# Fitting a minibinder to methylmalonyl-CoA epimerase

The patch of methylmalonyl-CoA epimerase covered by this binder is built from beta strands, helices and connecting loops. The strands and loops offer a mix of hydrophobic and polar side chains, while the helices carry several lysines and glutamates. The binder is a 78-residue protein with three helices.

Target sequence: MLDKIEHLGIAVKSLETSDSLFAKLIGKEAYKMEEVEREGVKTSFYQIGESKIELLESTREDSPISKFIEKKGEGVHHIAFGVDNIYAEIERLKKEGFEFISEEPKDGADNKIVVFLHPKSTNGVLIELCQEKR

Starting binder: QSEYERREQQLFDEYKASIDALEAEVGADGMTYDQKNAIAARYSALFEELDEEDEDGGGEDAAEDFYQYWFPFLRQRR

This is the structural model for those sequences.
């Protein structure tokens, strides 16, 4: 069973602009900003209850975030759900007919293991499942 | 399964296999953004071509889906 919405990833053209906008909307500043060269992305993080907003800006012209914006505009890129047992959820969702991009969980951010569903089985929405390591 | 769906699945499987082969050759920590992006650029073009060939259009979103799930394949953890 999916436990909670862990975060929403939102593709934006510019963190300079969107951080100003989202800080006003949320009522507080981002608590962290990271640039990860291997991902070609710069991210601002906002905490809202037990969920996060991640604003994603591409640091490369030909990155997946840039290509997403070119095709779909700025907006929600993916939704991540927290789970208690990622292997049990993978098996449950496979039985329900969902397709996974990769069935082997890999290390993700914030000491989590993660797996992704293919958007074609979820109405064009990229879904992440994440579990705390340990 | 429609012909479009079958061709989409084939391209997806080929993309995954290409990333897996790169990882097998250089290791997960050895894969660079540019190496992964070169593979992604090839398949983005193929997905775009698939979508353009589908005269029944409207709901055919292979390239759009790829541009979303391309991100997970770039996102490697240390």
């Amino acid at each position: 069973m999916l436990d909670k919405i862990e975060h929403l990833g939102i593709a934006v053209k510019s963190l300079e602009t969107s951080d100003s906008l989202f800080a006003k909307l949320i009522g507080k500043e981002a608590y962290k900003m990271e640039e990860v060269e291997r991902e070609g992305v710069k991210t601002s993080f906002y905490q809202i209850g037990e969920s996060k907003i991640e604003l994603l800006e591409s640091t490369r012209e030909d990155s997946p975030i840039s290509k997403f914006i070119e095709k779909k505009g700025e907006g929600v890129h993916h939704i991540a759900f927290g789970v208690d047992n990622i292997y049990a959820e993978i098996e449950r969702l496979k039985k329900e007919g969902f397709e996974f991009i990769s069935e082997e969980p890999k290390d993700g951010a914030d000491n989590k293991i993660v797996v992704f569903l293919h958007p074609k089985s979820t109405n064009g929405v990229l879904i992440e499942l994440c579990q705390e390591k340990r | 399964q429609s012909e479009y769906e079958r061709r989409e699945q084939q391209l997806f499987d080929e993309y995954k296999a290409s990333i897996d082969a790169l990882e097998a050759e250089v290791g997960a920590d050895g894969m660079t953004y540019d190496q992964k992006n070169a593979i992604a650029a090839r398949y983005s073009a193929l997905f775009e071509e698939l979508d353009e060939e589908d005269e029944d259009g409207g709901g055919e979103d292979a390239a759009e889906d790829f541009y979303q799930y391309w991100f997970p394949f770039l996102r490697q953890r240390r």

All structures and binding changes here come from a computer model's assessment of each variant, and none is measured. Each step mutates the running best and is compared with it.

## The third helix and its surroundings

What does A63V do at a third-helix position where the binder's alanine has no steady contact with the target? It is expected to hurt. The variant cannot be placed reliably on the target, so there are no contacts to explain why.

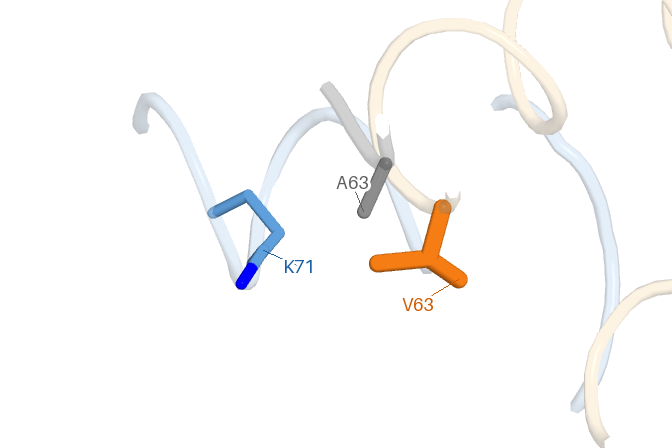
A63V beside target Lys71, with the old side chain in gray, the new one in orange and the target in blue. Dashes in these pictures mark polar contacts in a single prediction; the discussion ignores those that don't recur across predictions.

How do E8L, M31Y and L74V fare together? Binder Glu8 grazes target His118 and Lys120, Met31 grazes target Arg38, and Leu74 rests on target Pro64. The set is predicted to be damaging and yields no dependable pose. A shorter, branched valine may reach that proline poorly, but any of the three could be responsible.

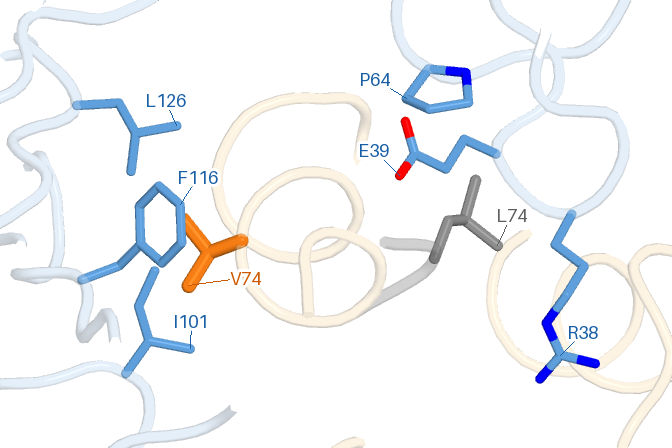
L74V, laid onto the earlier design's pose, with target Glu39, Pro64 and Phe116.

What about D34Y, E64D and F71P? Binder Asp34 forms a salt bridge with target Arg60, Glu64 brushes target Lys71 and Lys72, and Phe71 nestles among target Val41, Pro64, Ile65 and His77. This step is expected to reduce affinity, and the binding geometry becomes uncertain. F71P is a plausible culprit, since it removes a large hydrophobic ring and can disrupt a helix.

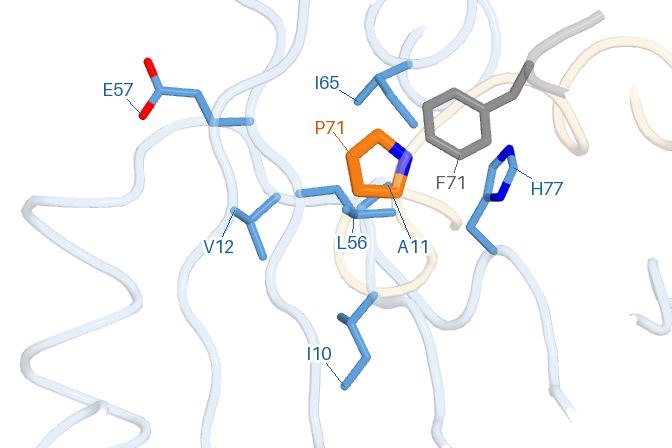
F71P, superimposed on the earlier pose, with target Leu56, Ile65 and His77.

What happens when D34H, E64V and D65N replace three acidic residues? Binder Asp34 pairs with target Arg60, Glu64 lies near target Lys71 and Lys72, and Asp65 sits against target His118 and Pro119. The combination is expected to hurt. No clear pose emerges, though losing negative charge could weaken attraction to this basic part of the target.

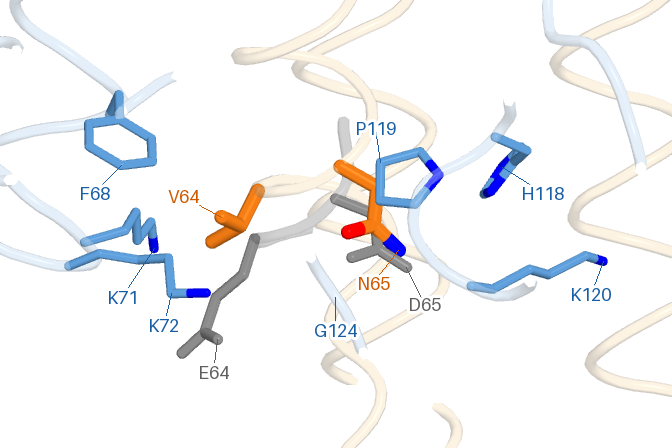
D65N and E64V with target Lys71, Lys72, His118 and Pro119.

How does Y67W affect the binder, whose Tyr67 lies along target Lys67 and Lys71? The mutation is predicted to be damaging, leaving no trustworthy model of the complex. Aromatic rings can lie well against lysine's hydrocarbon stem, but tryptophan's shape may suit this spot less.

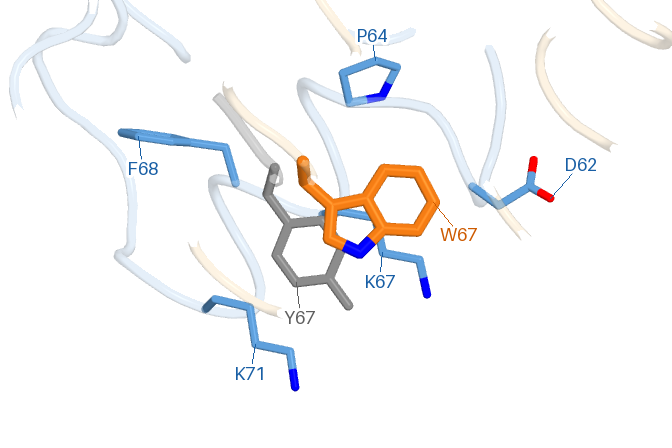
Y67W with target Lys67, Phe68 and Lys71.

And D34Y alone, which replaces the binder's salt-bridge partner for target Arg60? It is expected to reduce affinity. The tyrosine's contacts cannot be read with confidence, but every variant lacking Asp34 ranks lower, which suggests that the charge pair matters.

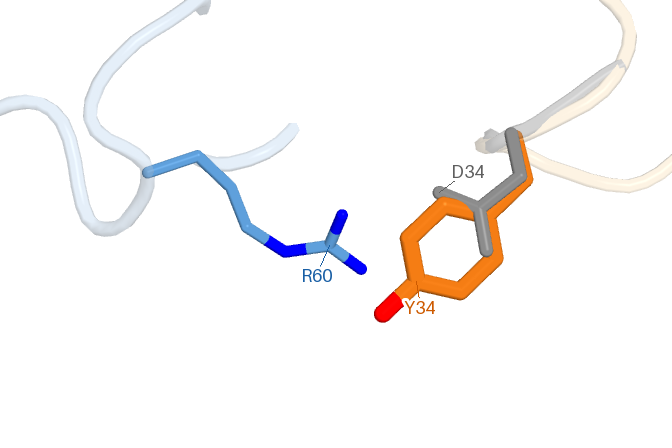
D34Y, laid onto the earlier pose, beside target Arg60.

What follows from Y69W, W70R and R75K? Binder Tyr69 touches target Ile101, His118 and Pro119, and Trp70 covers target Ser63, Pro64 and Lys67. Binder Arg75 forms salt bridges with target Glu39 and Glu54. The trio is expected to hurt, and its placement is unresolved. Putting arginine where a broad ring met a target lysine may contribute, although that mutation is not isolated.

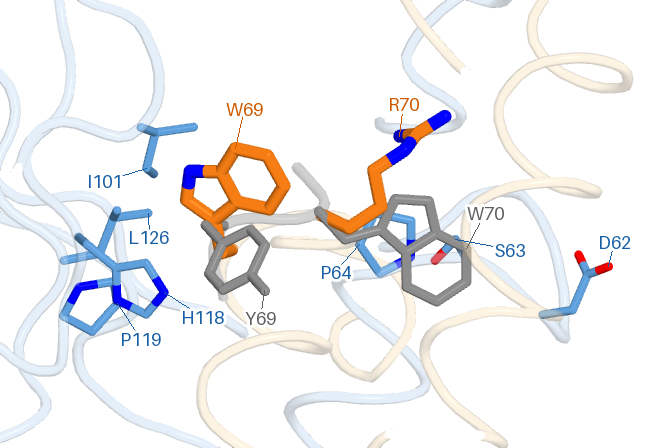
Y69W and W70R, overlaid on the earlier pose, with target Pro64, Ile101 and His118.

Does E64P matter, given that binder Glu64 only skims target Lys71 and Lys72? It is predicted to be damaging, with no reliable bound arrangement. Proline lacks both the negative charge and the backbone hydrogen that a helix uses for bonding, and either loss could count.

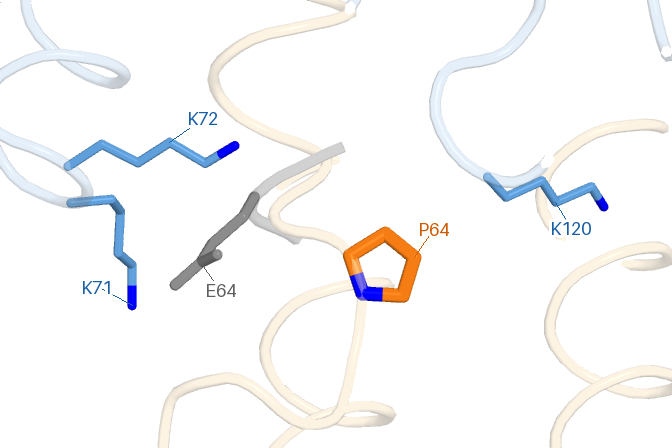
E64P, placed on the earlier pose, near target Lys71, Lys72 and Lys120.

## Around target Phe116 and Leu126

What does P72W do where binder Pro72 meets target Phe116 and Leu126? It is predicted to be tolerated, with no clear gain, and is not kept. Tryptophan retains target Phe116 and reaches Ile101 and Ser102 in place of Leu126. Elsewhere, salt bridges form to target Lys67 and Lys72 while binder Tyr69 loses target His118, so gains and losses may cancel.

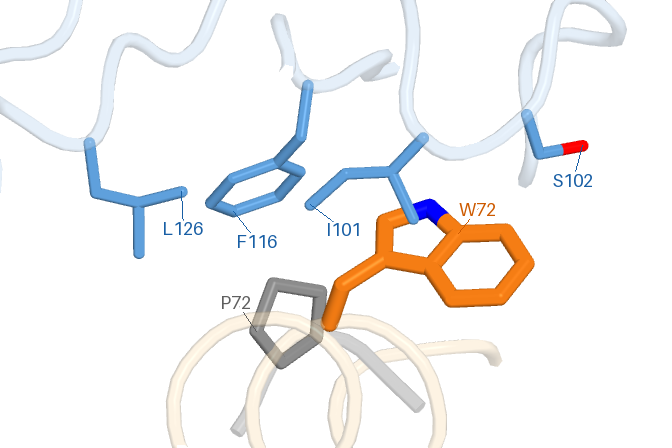
P72W with target Ile101, Ser102, Phe116 and Leu126.

How about Q68I? Binder Gln68 leans on target Phe68 and Leu126 and hydrogen-bonds to the backbone of target His77. The swap is expected to reduce affinity, so the starting design remains the running best. No firm pose is available, but isoleucine, which branches close to the backbone, may give up the hydrogen bond without fitting well enough to compensate.

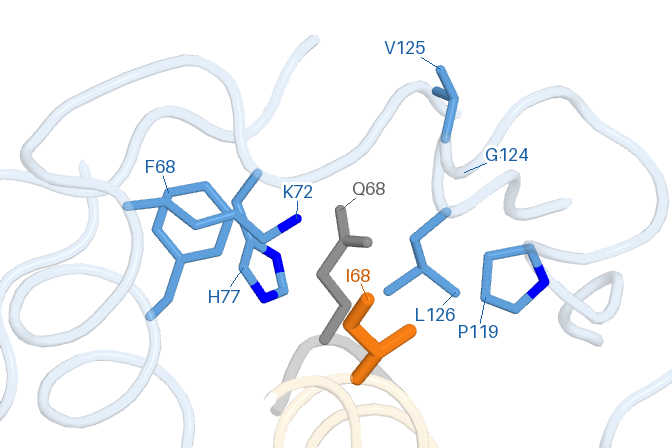
Q68I with target Phe68, His77 and Leu126.

What if Q68L comes with Y33F and D65Y? Besides that same glutamine, this replaces binder Tyr33, against target Glu39, Gly40 and Arg60, and binder Asp65, against target His118 and Pro119. The set is expected to enhance affinity and becomes the running best.

Binder Leu68 keeps target Phe68 and Leu126 and adds Pro119. Binder Phe33 extends its contacts to target Arg38 and Ser63, and Tyr65 also reaches target Lys120. Leucine may fit its hydrophobic neighbors better than glutamine or isoleucine does, but the credit cannot be divided among the three mutations.

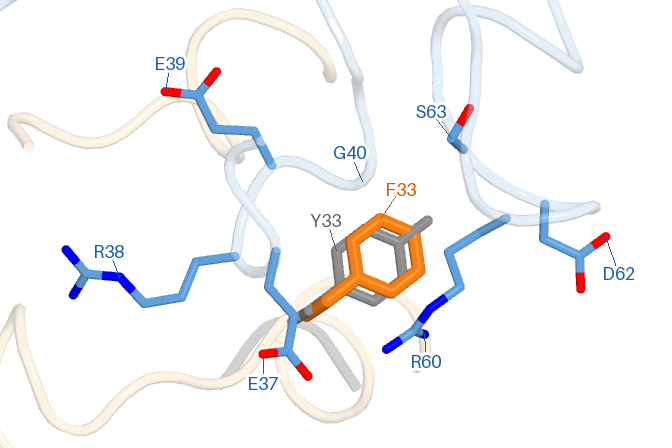
Y33F with target Arg38, Glu39, Gly40, Arg60 and Ser63.

Where do Q9E, R75V and Q76D lead? Binder Gln9 lightly touches target Lys120, Arg75 contacts target Glu39 and pairs with Glu54, and Gln76 makes a backbone hydrogen bond to target Glu39. Affinity is expected to stay about the same, and the mutations are left behind.

Binder Glu9 has no steady partner, Val75 keeps target Glu39 but loses the salt bridge, and Asp76 keeps the hydrogen bond while bringing a like charge near that glutamate. The bridge to target Glu54 thus appears dispensable in this setting.

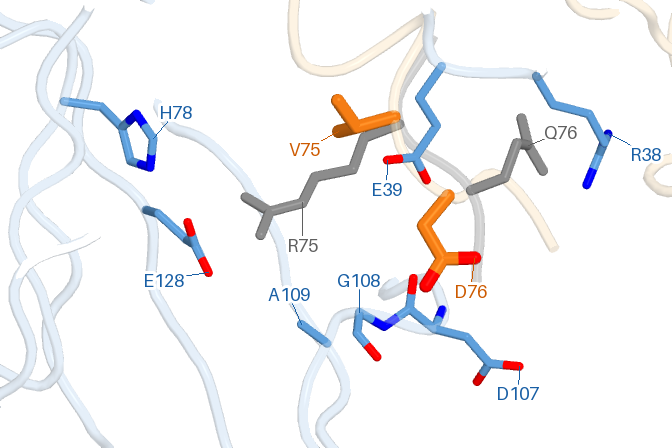
Q76D and R75V with target Arg38, Glu39 and Asp107.

What comes of P72A, with binder Pro72 still against target Phe116 and Leu126? It is expected to help greatly and joins the running best. Alanine touches only target Phe116, but binder Leu68 gains target His77, Tyr69 hydrogen-bonds to target His118, and Glu8 pairs with target Lys120.

A likely explanation is that alanine allows a more regular helix, letting its neighbors settle onto the target. Tryptophan also removes the proline without a gain, albeit in the starting design, so small size probably matters too.

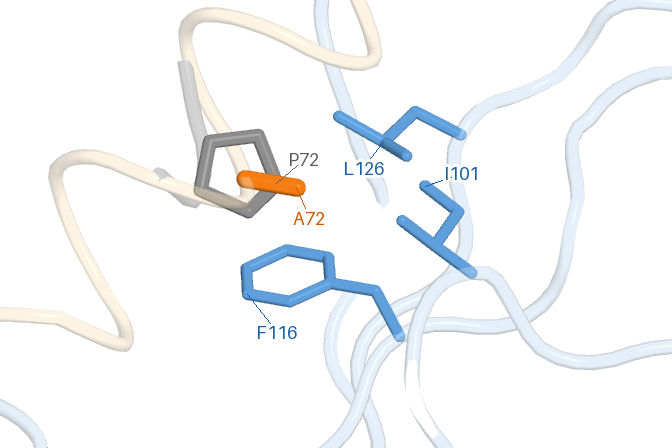
P72A with target Ile101, Phe116 and Leu126.

## From target Arg60 to Lys71, and across to Pro119

How does the binder respond to F33Y, W70R and F73Y? Its Phe33 contacts target Arg38, Glu39 and Arg60, its Trp70 covers target Ser63 and Pro64, and its Phe73 touches target Ile101. The step is predicted to be severely damaging and is dropped.

Binder Tyr33 adds hydrogen bonds to the target backbone at Glu61 and Ser63, and Tyr73 adds target Ser102. Binder Arg70 keeps target Pro64 and bonds to the backbone of Asp62. These polar contacts may be a poor substitute for tryptophan's flat surface. Both sets containing W70R rank lower, though neither isolates it.

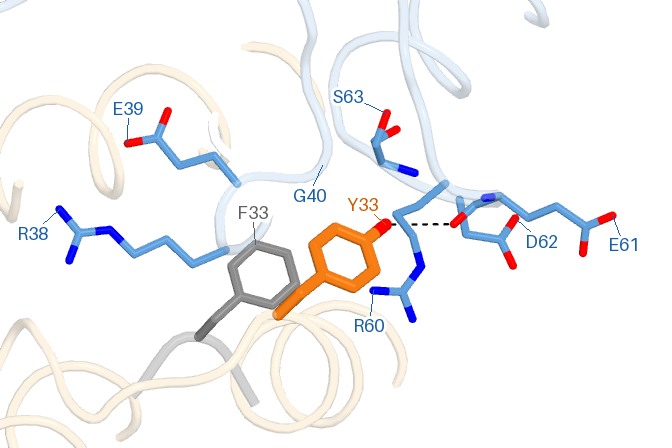
F33Y with target Glu39, Arg60, Glu61 and Ser63.

What is the effect of Y67D, L68K and W70M? Binder Tyr67 lines target Lys67 and Lys71, Leu68 sits among target Phe68, His77, Pro119 and Leu126, and Trp70 lies over target Ser63 and Pro64. They are expected to reduce affinity sharply, so the running best stands.

Binder Asp67 gains a salt bridge to target Lys71, Lys68 bonds to the backbone of target Gly124, and Met70 retains only target Pro64. Removing two aromatic rings and putting a charge among hydrophobic residues probably costs more than the new bonds return.

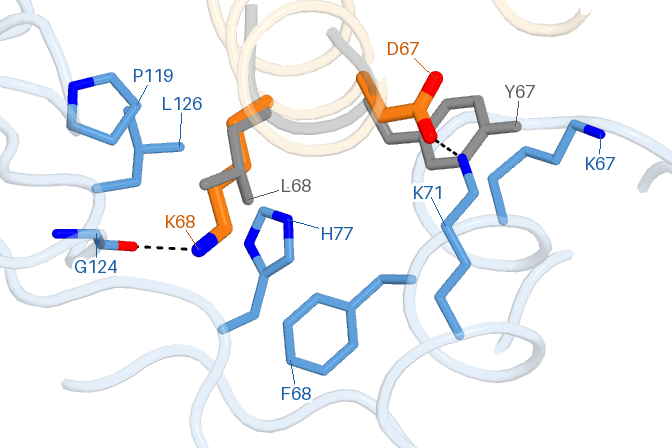
L68K and Y67D with target Lys67, Phe68, Lys71, Gly124 and Leu126.

What if Y67D instead accompanies L68M and A72Y? Binder Tyr67 and Leu68 start with the same partners, and Ala72 rests on target Phe116. This set is also expected to hurt badly and is discarded. Binder Asp67 again pairs with target Lys71, Met68 lacks leucine's contact with target His77, and Tyr72 finds no partner beyond target Phe116. The shared Y67D is a suspect, but extra bulk at binder position 72 could also contribute.

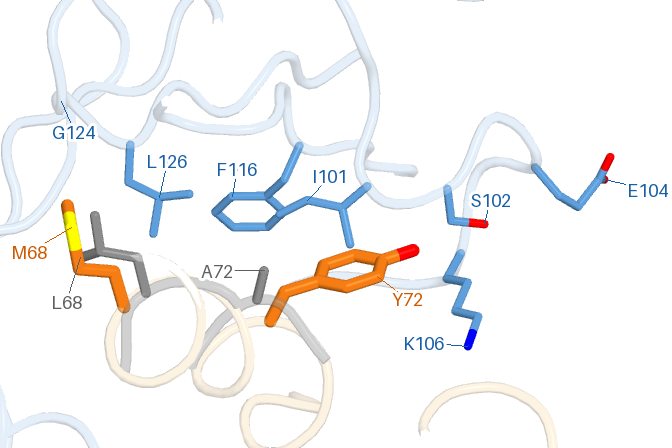
L68M and A72Y with target Ile101, Phe116 and Leu126.

How do A63V, Y65D and F73V work together? Binder Ala63 has no steady partner, Tyr65 touches target Pro119, Lys120 and Gly124, and Phe73 meets target Ile101. The combination is predicted to be advantageous and is carried forward.

Binder Val63 now lies against target Lys71, and Trp70 regains target Lys67. Binder Asp65 keeps only target Pro119, while Val73 hardly reaches target Ile101. Better packing along the target's lysine-bearing helix may outweigh the losses. Since A63V alone is expected to hurt the starting design, any benefit from it would depend on context.

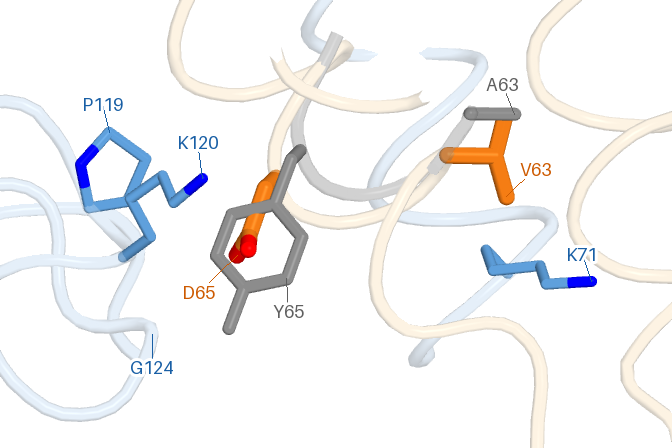
Y65D and A63V with target Lys71, Pro119, Lys120 and Gly124.

## The whole interface

That variant is the best overall, and it is predicted to bind far better than the start, with a confidently modelled interface. Its net mutations are Y33F, A63V, Q68L, P72A and F73V.

Final binder: QSEYERREQQLFDEYKASIDALEAEVGADGMTFDQKNAIAARYSALFEELDEEDEDGGGEDAVEDFYLYWFAVLRQRR

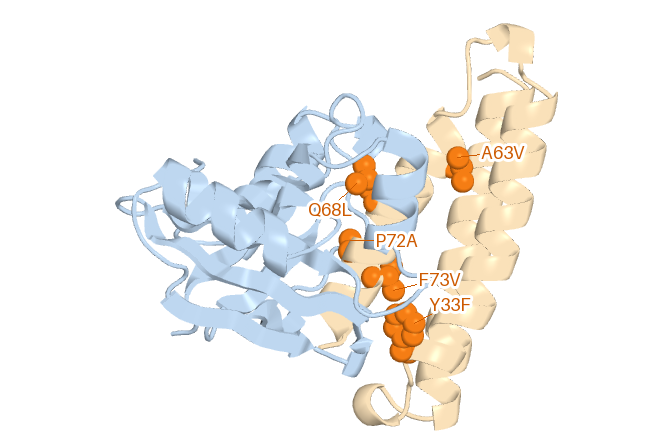
The final complex, with the target in pale blue, the binder in pale orange and side chains that differ from the start as orange spheres.

The predictions favor a binder whose third helix presents a closely fitted hydrophobic face. Binder position 68 suits leucine, set among target Phe68, His77, Pro119 and Leu126. Position 72 suits a small, helix-friendly alanine against target Phe116, the only gain traced to a single mutation. Around them, the best design keeps its aromatic rings: Tyr67 on target Lys67 and Lys71, Tyr69 on target Ile101 and His118, and Trp70 and Phe71 around target Pro64. Except for Tyr67, the support for these rings comes from combined mutations.

On the binder's second helix, the predictions favor aspartate at 34 for target Arg60 and, less certainly, phenylalanine at 33. Binder positions 9, 65, 73, 75 and 76 appear more forgiving. The results argue against prolines in the third helix, isoleucine at 68, and trading the hydrophobic side chains at 67, 68 or 70 for charged ones, even when the trade adds a salt bridge or hydrogen bond.